Q: The target is prefoldin subunit 4 from the yeast Clavispora lusitaniae, possibly one domain of it. What kind of protein is that, and where does the binder sit?
Target sequence: MELLPSGQKNTIEVLWEDQQKINKFSSLINRKDALSEQLQKLKTEKEYVDDLALEIELLDESDKIQYKVGDVFVFLSVTEAVENIEKENESLDTKVEQLSDEIDEIDQQLAQLKAHLYGKFGQNINLER
Starting binder, 69 residues: SNAGRVLSYQEMLEIYRSFREEYPAAKEKAREVLRLMFKYLTTTDPGERAEYMRQIEETMERAAREAAQ

Backbone model:
């Protein structure tokens, strides 16, 4: 994100407020990149949990699974394990939605900043990736 | 390997996650590992449990060999 070299030679004055908007734009891009990476990791984990759900549904509901609570092993029913996987799936869906919403909010702010900066500096700025 | 003791559900899931992370293209083998893990986790027979663990390890080794090609 930068003012283009040809723009550095003309009379368009860069105000303190303009520098703050350029800095905010860059900061939002960096934040969006970090959130997008986190979102992709959550979607990958969601795929793993979906595979778990598919395979565990093939088990006999009368079966028991060795489960650890602290240092003690107990038996978890297949039904309880299915419930645990469903809760994890819901938690992942919630986190994906939260990250997606935050990215959408950032995109709205980026669009407003882009409209202002392109409006003032025109072809003398490149905000595209 | 995790020889010598019975692994819990949580421990087996961590092994599965690590396997998926290391070999993301081996999806069919990952599904086979999960199936064997649930058989391991539900059997009460130590002989069957040992055999399921052997099959899990063999399936993971096959994925590693195919990834090296």
């Amino acid at each position: 994100m930068e003012l283009l070299p040809s723009g550095q030679k003309n009379t368009i004055e860069v105000l303190w407020e303009d520098q703050q908007k350029i800095n905010k734009f860059s900061s939002l891009i960096n934040r969006k990149d970090a959130l997008s990476e986190q979102l992709q990791k959550l979607k990958t984990e969601k795929e793993y949990v979906d595979d778990l759900a598919l395979e565990i549904e093939l088990l006999d509901e009368s079966d028991k699974i060795q489960y650890k609570v602290g240092d003690v092993f107990v038996f978890l029913s297949v039904t309880e394990a299915v419930e645990n996987i469903e809760k994890e799936n819901e938690s992942l869906d919630t986190k994906v939605e939260q990250l997606s919403d935050e990215i959408d909010e950032i995109d709205q702010q980026l669009a407003q900043l882009k409209a202002h900066l392109y409006g003032k500096f025109g072809q003398n700025i490149n905000l595209e990736r | 390997s995790n020889a010598g003791r019975v692994l819990s559900y949580q421990e087996m899931l961590e092994i599965y996650r690590s396997f998926r992370e290391e070999y993301p293209a081996a999806k069919e083998k990952a599904r086979e590992v999960l199936r064997l893990m649930f058989k391991y986790l539900t059997t009460t027979d130590p002989g069957e449990r040992a055999e399921y663990m052997r099959q899990i390890e063999e399936t993971m080794e096959r994925a590693a060999r195919e990834a090296a090609q």

A: Prefoldin is a chaperone that passes unfolded proteins on to a larger folding machine. The site combines helical residues, from Glu45 to Ile56 plus Ile85 and Glu88, with a strand running from Ile65 to Lys68 and nearby Phe73 and Phe75. It offers three kinds of surface: acids (Glu45, Glu47, Asp51, Glu55), a greasy patch (Leu52, Ile56, Leu59, Ile65), and a strand whose backbone can hydrogen-bond. Everything here, structures and outcomes alike, is computed rather than measured, so real binding is unknown.

Q: Trial 1 is p.Tyr16Trp + p.Arg17Phe, both on binder helix 1. Does the pair reduce the binder's predicted affinity for the target?

A: Yes, the predictions have it reducing affinity by a large margin, so the parent stays the starting design. Tyr16 only grazes target Tyr48, Asp51 and Leu52, while Arg17 forms a salt bridge with target Glu45. With both changed, the model cannot place the binder reliably. Losing the positive charge opposite Glu45 may contribute, but the pair can't be separated.

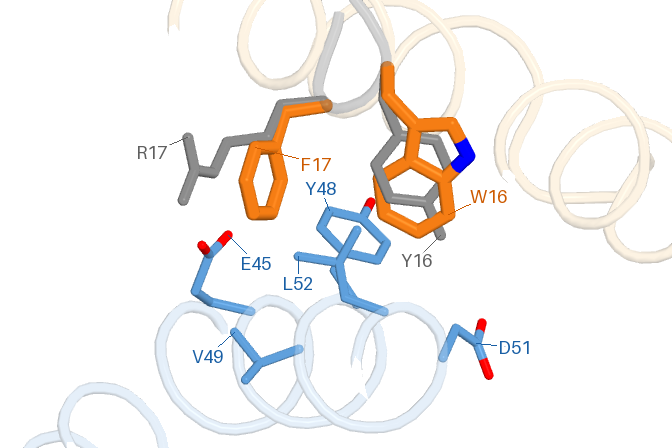
Close-up of p.Tyr16Trp + p.Arg17Phe laid onto the earlier pose, with old side chains gray, new ones orange, and target Glu45, Tyr48, Val49, Asp51 and Leu52 blue. Here and below, any dashes link polar atoms that lie close in one sampled model; a bond that most other predictions lack is treated as absent in the text.

Q: Trial 2 is p.Leu13Tyr, on helix 1. Does it make this binder stickier to the target, as modelled?

A: Yes, much stickier by prediction, and p.Leu13Tyr joins the parent. Leu13 packs against target Leu52. Tyr13 keeps that contact and adds a hydrogen bond to target Glu45. A likely reason is that tyrosine suits a spot where greasy and polar groups meet. Nearby, binder Tyr9 moves from Ile65 to Leu52 and Glu21 gains Tyr48, while Leu41 loses a backbone hydrogen bond with Gln66.

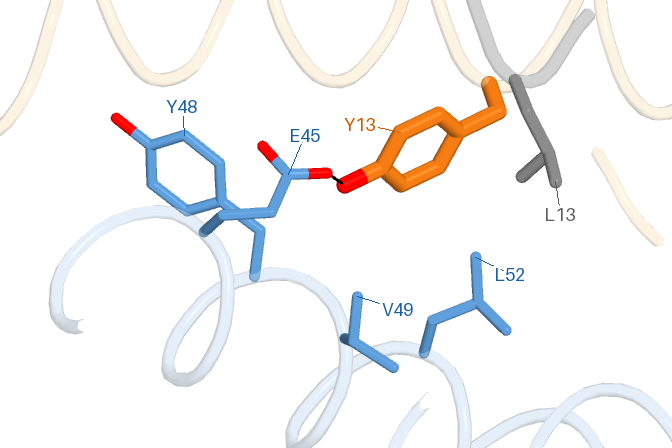
Close-up of p.Leu13Tyr with target Glu45, Tyr48, Val49 and Leu52.

Q: Trial 3 is p.Gln10Glu + p.Arg31Leu, on helices 1 and 2. Briefly: the pair and predicted binding?

A: Impairs it, by a large predicted margin; the parent is unchanged. Gln10 lies against target Tyr67 and Lys68, and its side chain hydrogen-bonds to the backbone of Lys68. Arg31 lightly touches target Glu55. Neither replacement has a dependable position in the model. Removing a positive charge near an acid is a plausible cost, but this trial can't say which mutation matters.

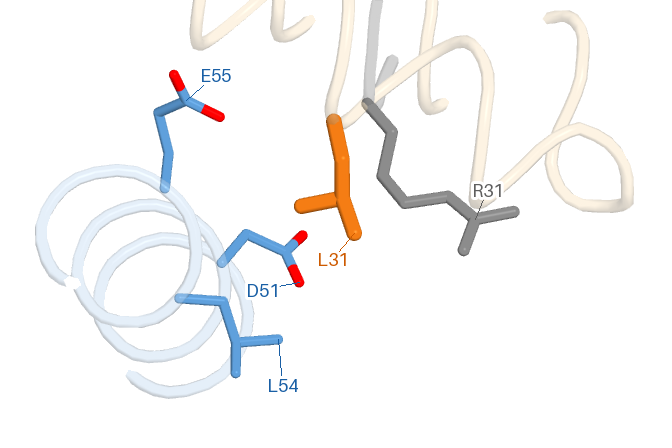
Close-up of p.Arg31Leu, from the variant that also carries p.Gln10Glu, with target Asp51, Leu54 and Glu55.

Q: Trial 4 is p.Phe38Arg, on helix 2. Does it reduce the binder's predicted affinity for the target?

A: Yes, the modelled affinity falls greatly, and the parent stands. Phe38 fills a largely greasy area formed by target Leu52, Glu55, Ile56, Leu59 and Ile65. With Arg38 the predicted complex loses its definition. The probable reason is that a charged side chain is a poor substitute for an aromatic one among so many greasy neighbours, even with Glu55 close by.

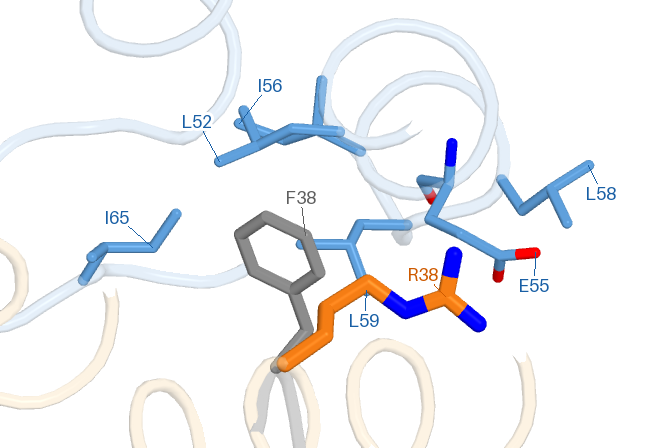
Close-up of p.Phe38Arg laid onto the earlier pose, with target Leu52, Glu55, Ile56, Leu58, Leu59 and Ile65.

Q: Trial 5 is p.Gln10Glu on its own. Does it make this binder stickier to the target, as modelled?

A: No, far less sticky by prediction, so Gln10 stays in the parent. This single mutation is enough to leave the binder without a trustworthy placement. Gln10 starts with its hydrogen bond to the backbone of target Lys68 and its packing on Tyr67 and Lys68. Those contacts don't fully explain the drop, since an acid beside a lysine might be expected to fit.

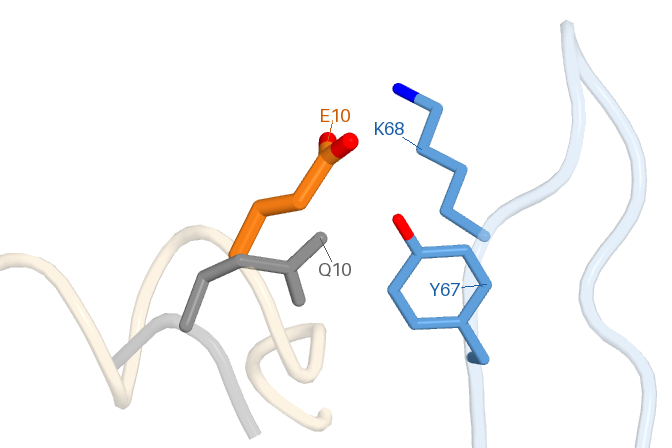
Close-up of p.Gln10Glu with target Tyr67 and Lys68.

Q: Trial 6 is p.Glu21Asp + p.Leu41Tyr, on helices 1 and 2. Briefly: the pair and predicted binding?

A: Impairs it, again by a large predicted margin; the parent is kept. Glu21 rests against target Tyr48, and Leu41 against target Ile65. Neither new residue settles into a credible contact. The changes are modest in character, the old contacts are few, and nothing in them explains so big a loss or assigns it to one mutation.

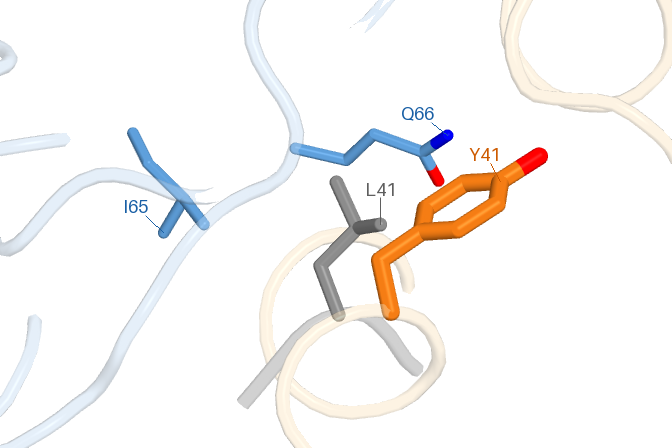
Close-up of p.Leu41Tyr, from the variant that also carries p.Glu21Asp, with target Ile65 and Gln66.

Q: Trial 7 is p.Phe38Leu + p.Leu41Phe, which swaps two side chains on helix 2. Does the swap reduce the binder's predicted affinity for the target?

A: Yes, by a lot in the predictions, and the parent remains. Phe38 spans target Leu52, Glu55, Ile56, Leu59 and Ile65, whereas Leu41 meets only Ile65. After the swap, the model finds no reliable arrangement. Leucine is greasy but smaller than phenylalanine, so it may fill the space at 38 less well; the part played by Phe41 is unresolved.

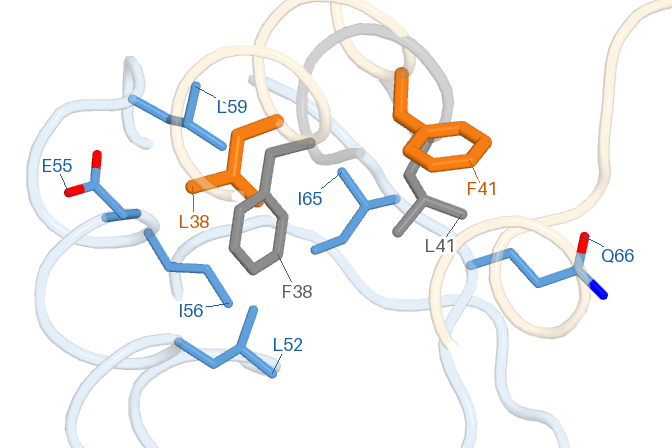
Close-up of p.Phe38Leu + p.Leu41Phe with target Leu52, Glu55, Ile56, Leu59, Ile65 and Gln66.

Q: Trial 8 is p.Val6His, in the loop before helix 1. Does it make this binder stickier to the target, as modelled?

A: No, much less sticky by prediction; Val6 stays. In the parent, the backbone of Val6 hydrogen-bonds to target Gln66. Histidine has a backbone too, so the lost bond doesn't by itself explain why the predicted placement becomes uncertain. The larger, more polar side chain may simply fit this spot poorly.

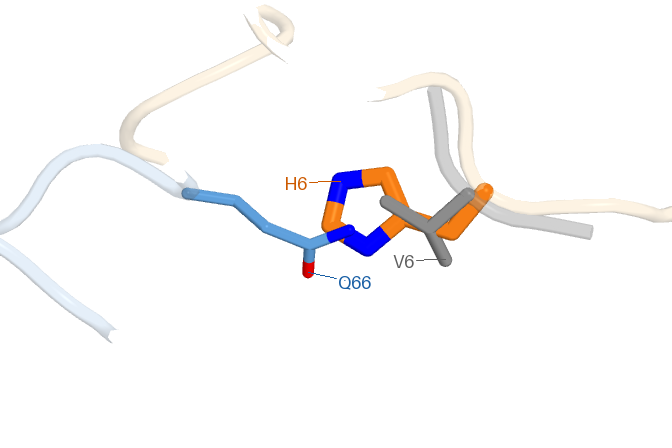
Close-up of p.Val6His laid onto the earlier pose, with target Gln66.

Q: Trial 9 is p.Gly47Ala, on helix 3. Briefly: the mutation and predicted binding?

A: Impairs it, with a large predicted loss, so the parent keeps Gly47. Neither Gly47 nor Ala47 has a lasting contact with the target. The losses appear elsewhere: binder Ser8 leaves target Phe73, Tyr9 loses its backbone hydrogen bond with Gln66, and Gln10 loses its bond to the backbone of Lys68. The contacts show what is lost, but not how residue 47 causes it.

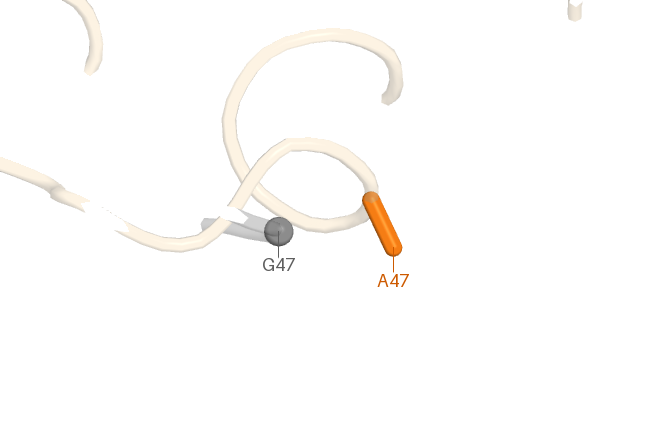
Close-up of p.Gly47Ala, where no target residue is near enough to be drawn.

Q: Trial 10 is p.Ser8Leu, in the loop before helix 1. Does it reduce the binder's predicted affinity for the target?

A: Yes, the predictions show a plain reduction, and the parent is retained. Ser8 packs against target Lys68 and Phe73; Leu8 holds no steady contact. Binder Tyr13 and Arg17 both lose their links to Glu45, and Tyr9 loses its backbone bond with Gln66. Tyr16 gains a hydrogen bond to Asp51 and Tyr13 gains Tyr48, without making up the difference. Leucine's extra bulk may be hard to fit here.

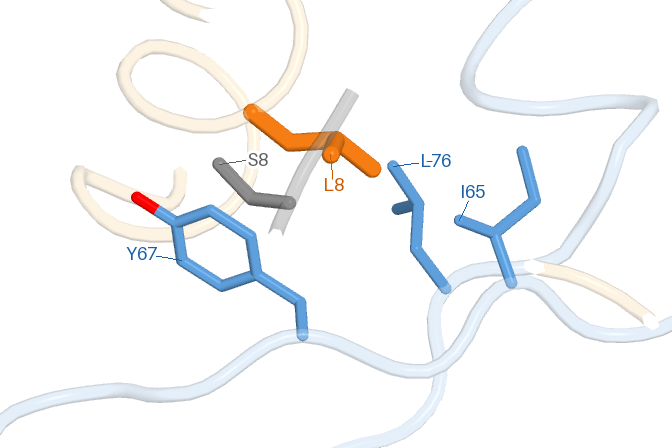
Close-up of p.Ser8Leu, the old binder laid onto the new pose, with target Ile65, Tyr67 and Leu76.

Q: Trial 11 is p.Arg35Gln + p.Leu41Phe, both on helix 2. Does the pair make this binder stickier to the target, as modelled?

A: No, far less sticky by prediction; the parent is unaltered. Arg35 makes light contact with target Glu55, and Leu41 packs on Ile65. The variant has no well-supported pose. Glutamine lacks the positive charge that suits Glu55, which may matter, but Phe41 changes at the same time.

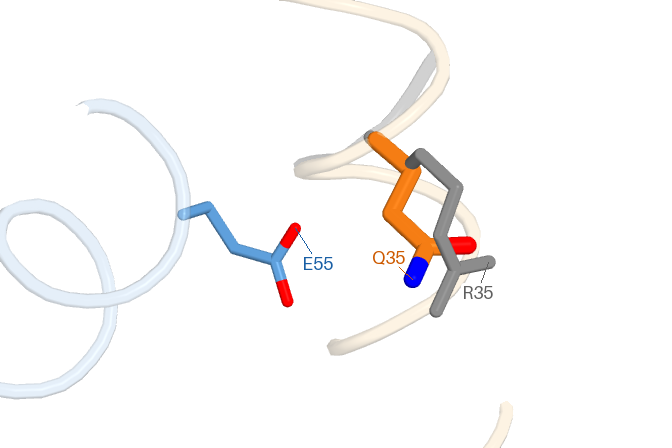
Close-up of p.Arg35Gln, from the variant that also carries p.Leu41Phe, laid onto the earlier pose with target Glu55.

Q: Trial 12 is p.Arg31Leu alone. Briefly: the mutation and predicted binding?

A: Impairs it, by a large predicted margin, so Arg31 stays. This single change is sufficient to undo the confident placement. Arg31 touches target Glu55 only lightly in the parent, but Leu31 cannot offer a positive charge to this acidic stretch, which is a reasonable partial explanation.

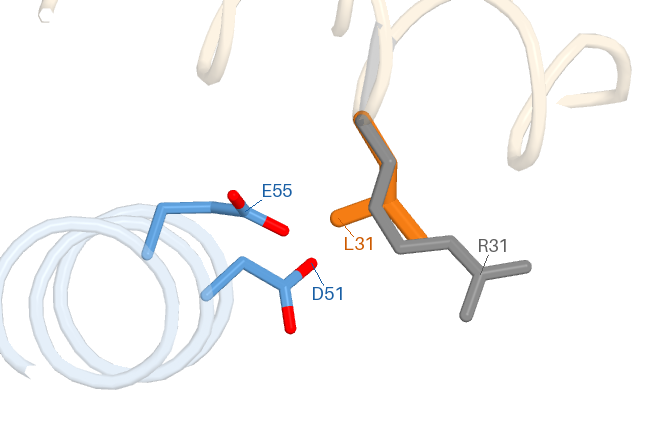
Close-up of p.Arg31Leu laid onto the earlier pose, with target Asp51 and Glu55.

Q: Trial 13 is p.Tyr13Phe + p.Arg31Ala, on helices 1 and 2. Does the pair reduce the binder's predicted affinity for the target?

A: Yes, the modelled affinity drops sharply; the parent holds. Tyr13 packs on target Leu52 and hydrogen-bonds to Glu45, a bond phenylalanine's side chain cannot make. Ala31 also removes the charge near Glu55. Either loss could contribute to the unsettled prediction, and the trial doesn't divide the blame.

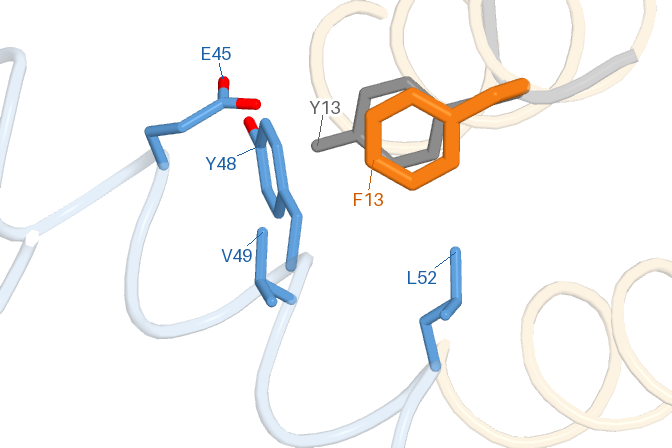
Close-up of p.Tyr13Phe, from the variant that also carries p.Arg31Ala, laid onto the earlier pose with target Glu45, Tyr48, Val49 and Leu52.

Q: Trial 14 is p.Gln10Glu + p.Ser18Thr, both on helix 1. Does the pair make this binder stickier to the target, as modelled?

A: No, much less sticky by prediction, and the parent is not replaced. Gln10 again gives up its contacts with target Tyr67 and Lys68, and the binder's position is again unclear. Ser18 has no steady target contact to lose. Since p.Gln10Glu alone has a similarly large cost, this result says little about Thr18.

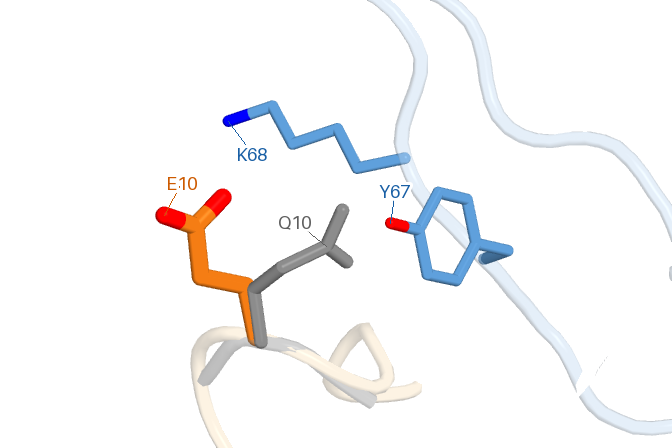
Close-up of p.Gln10Glu, from the variant that also carries p.Ser18Thr, laid onto the earlier pose with target Tyr67 and Lys68.

Q: Trial 15 is p.Ala25Leu + p.Leu41Phe, in the loop between helices 1 and 2 and on helix 2. Briefly: the pair and predicted binding?

A: Improves it, by a plain predicted margin, and both mutations join p.Leu13Tyr in the parent. Neither Leu25 nor Phe41 holds a steady target contact, and Leu41's packing on Ile65 is gone. The gains lie elsewhere: Val6 reaches target Phe75, while Leu7 packs on Ile65 and forms a backbone hydrogen bond with Gln66. Ser8 loses Phe73, and Tyr13 and Arg17 lose their links to Glu45. The contacts don't show how the pair produces this shift, or which mutation matters more.

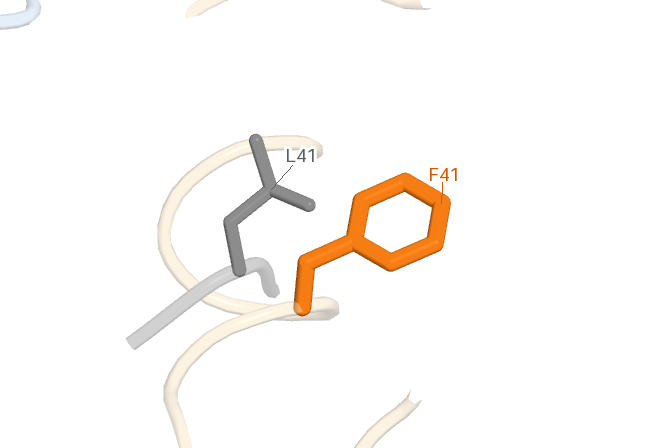
Close-up of p.Leu41Phe, from the variant that also carries p.Ala25Leu, the old binder laid onto the new pose with no target residue near enough to be drawn.

Q: Trial 16 is p.Leu34Asn, on helix 2. Does it reduce the binder's predicted affinity for the target?

A: Yes, by a large predicted margin; Leu34 is kept. Leu34 packs on target Leu52 and Glu55. In the variant the binder adopts a different pose, where Asn34 packs on Leu59 and its side chain hydrogen-bonds to the backbone of Lys64. Trading a greasy side chain for a polar one probably weakens the hold on Leu52, and the new bond doesn't compensate.

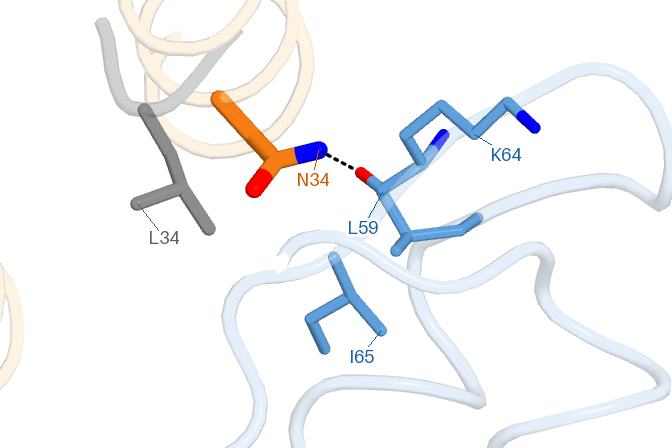
Close-up of p.Leu34Asn, the old binder laid onto the new pose, with target Leu59, Lys64 and Ile65.

Q: Trial 17 is p.Val6Arg + p.Arg20Ile, in the first loop and on helix 1. Does the pair make this binder stickier to the target, as modelled?

A: No, far less sticky by prediction, so the parent stays as it is. Val6 packs on target Gln66 and Phe75. Arg20 forms salt bridges with target Glu47 and Asp51 and packs on Tyr48. The variant's placement can't be relied on. Isoleucine cannot replace those salt bridges, a likely cost, though Arg6 may add its own.

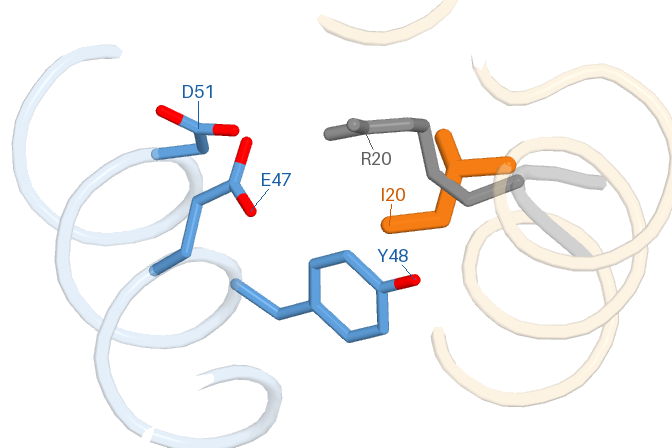
Close-up of p.Arg20Ile, from the variant that also carries p.Val6Arg, laid onto the earlier pose with target Glu47, Tyr48 and Asp51.

Q: Which design is best overall, and what holds it in place?

A: The best is the starting binder with p.Leu13Tyr + p.Ala25Leu + p.Leu41Phe, predicted to bind far better than the start. Its modelled interface is confident. Tyr13 now packs on target Glu45, Tyr48, Val49 and Leu52, without the earlier hydrogen bond to Glu45. Tyr9 packs on Leu52, Ile56, Tyr67 and Ile85 and hydrogen-bonds to Glu88.
Final sequence: SNAGRVLSYQEMYEIYRSFREEYPLAKEKAREVLRLMFKYFTTTDPGERAEYMRQIEETMERAAREAAQ

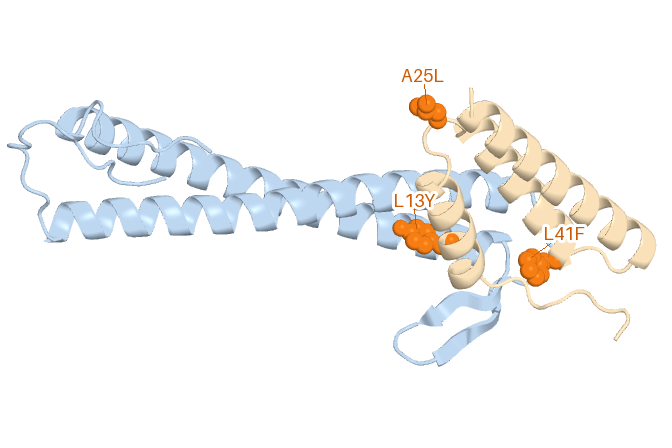
The whole final complex, target pale blue and binder pale orange, with side chains that differ from the start shown as orange spheres.

Q: What does this target want from a binder?

A: The predictions favor greasy side chains at 34 and 38 against Leu52, Ile56 and Leu59, with phenylalanine at 38; asparagine at 34 and arginine at 38 are each predicted to be costly alone. They favor tyrosine over leucine at 13, beside Leu52 and Glu45. Against the acids, positive charge looks right: Arg31 has direct support from a single mutation, Arg17, Arg20 and Arg35 only from pairs, and Lys27, which bridges to Glu47, is untested. Along the strand, keep Gln10 for the Lys68 backbone, valine at 6 and a small residue at 8, and leave the backbone bonds to Gln66 undisturbed.

Avoid glutamate at 10, histidine at 6, leucine at 8 and alanine at 47, even though residue 47 never touches the target. Position 41 stays open: phenylalanine appears in the improved pair with Leu25 but also in two pairs that fare far worse, so its value may depend on its partners.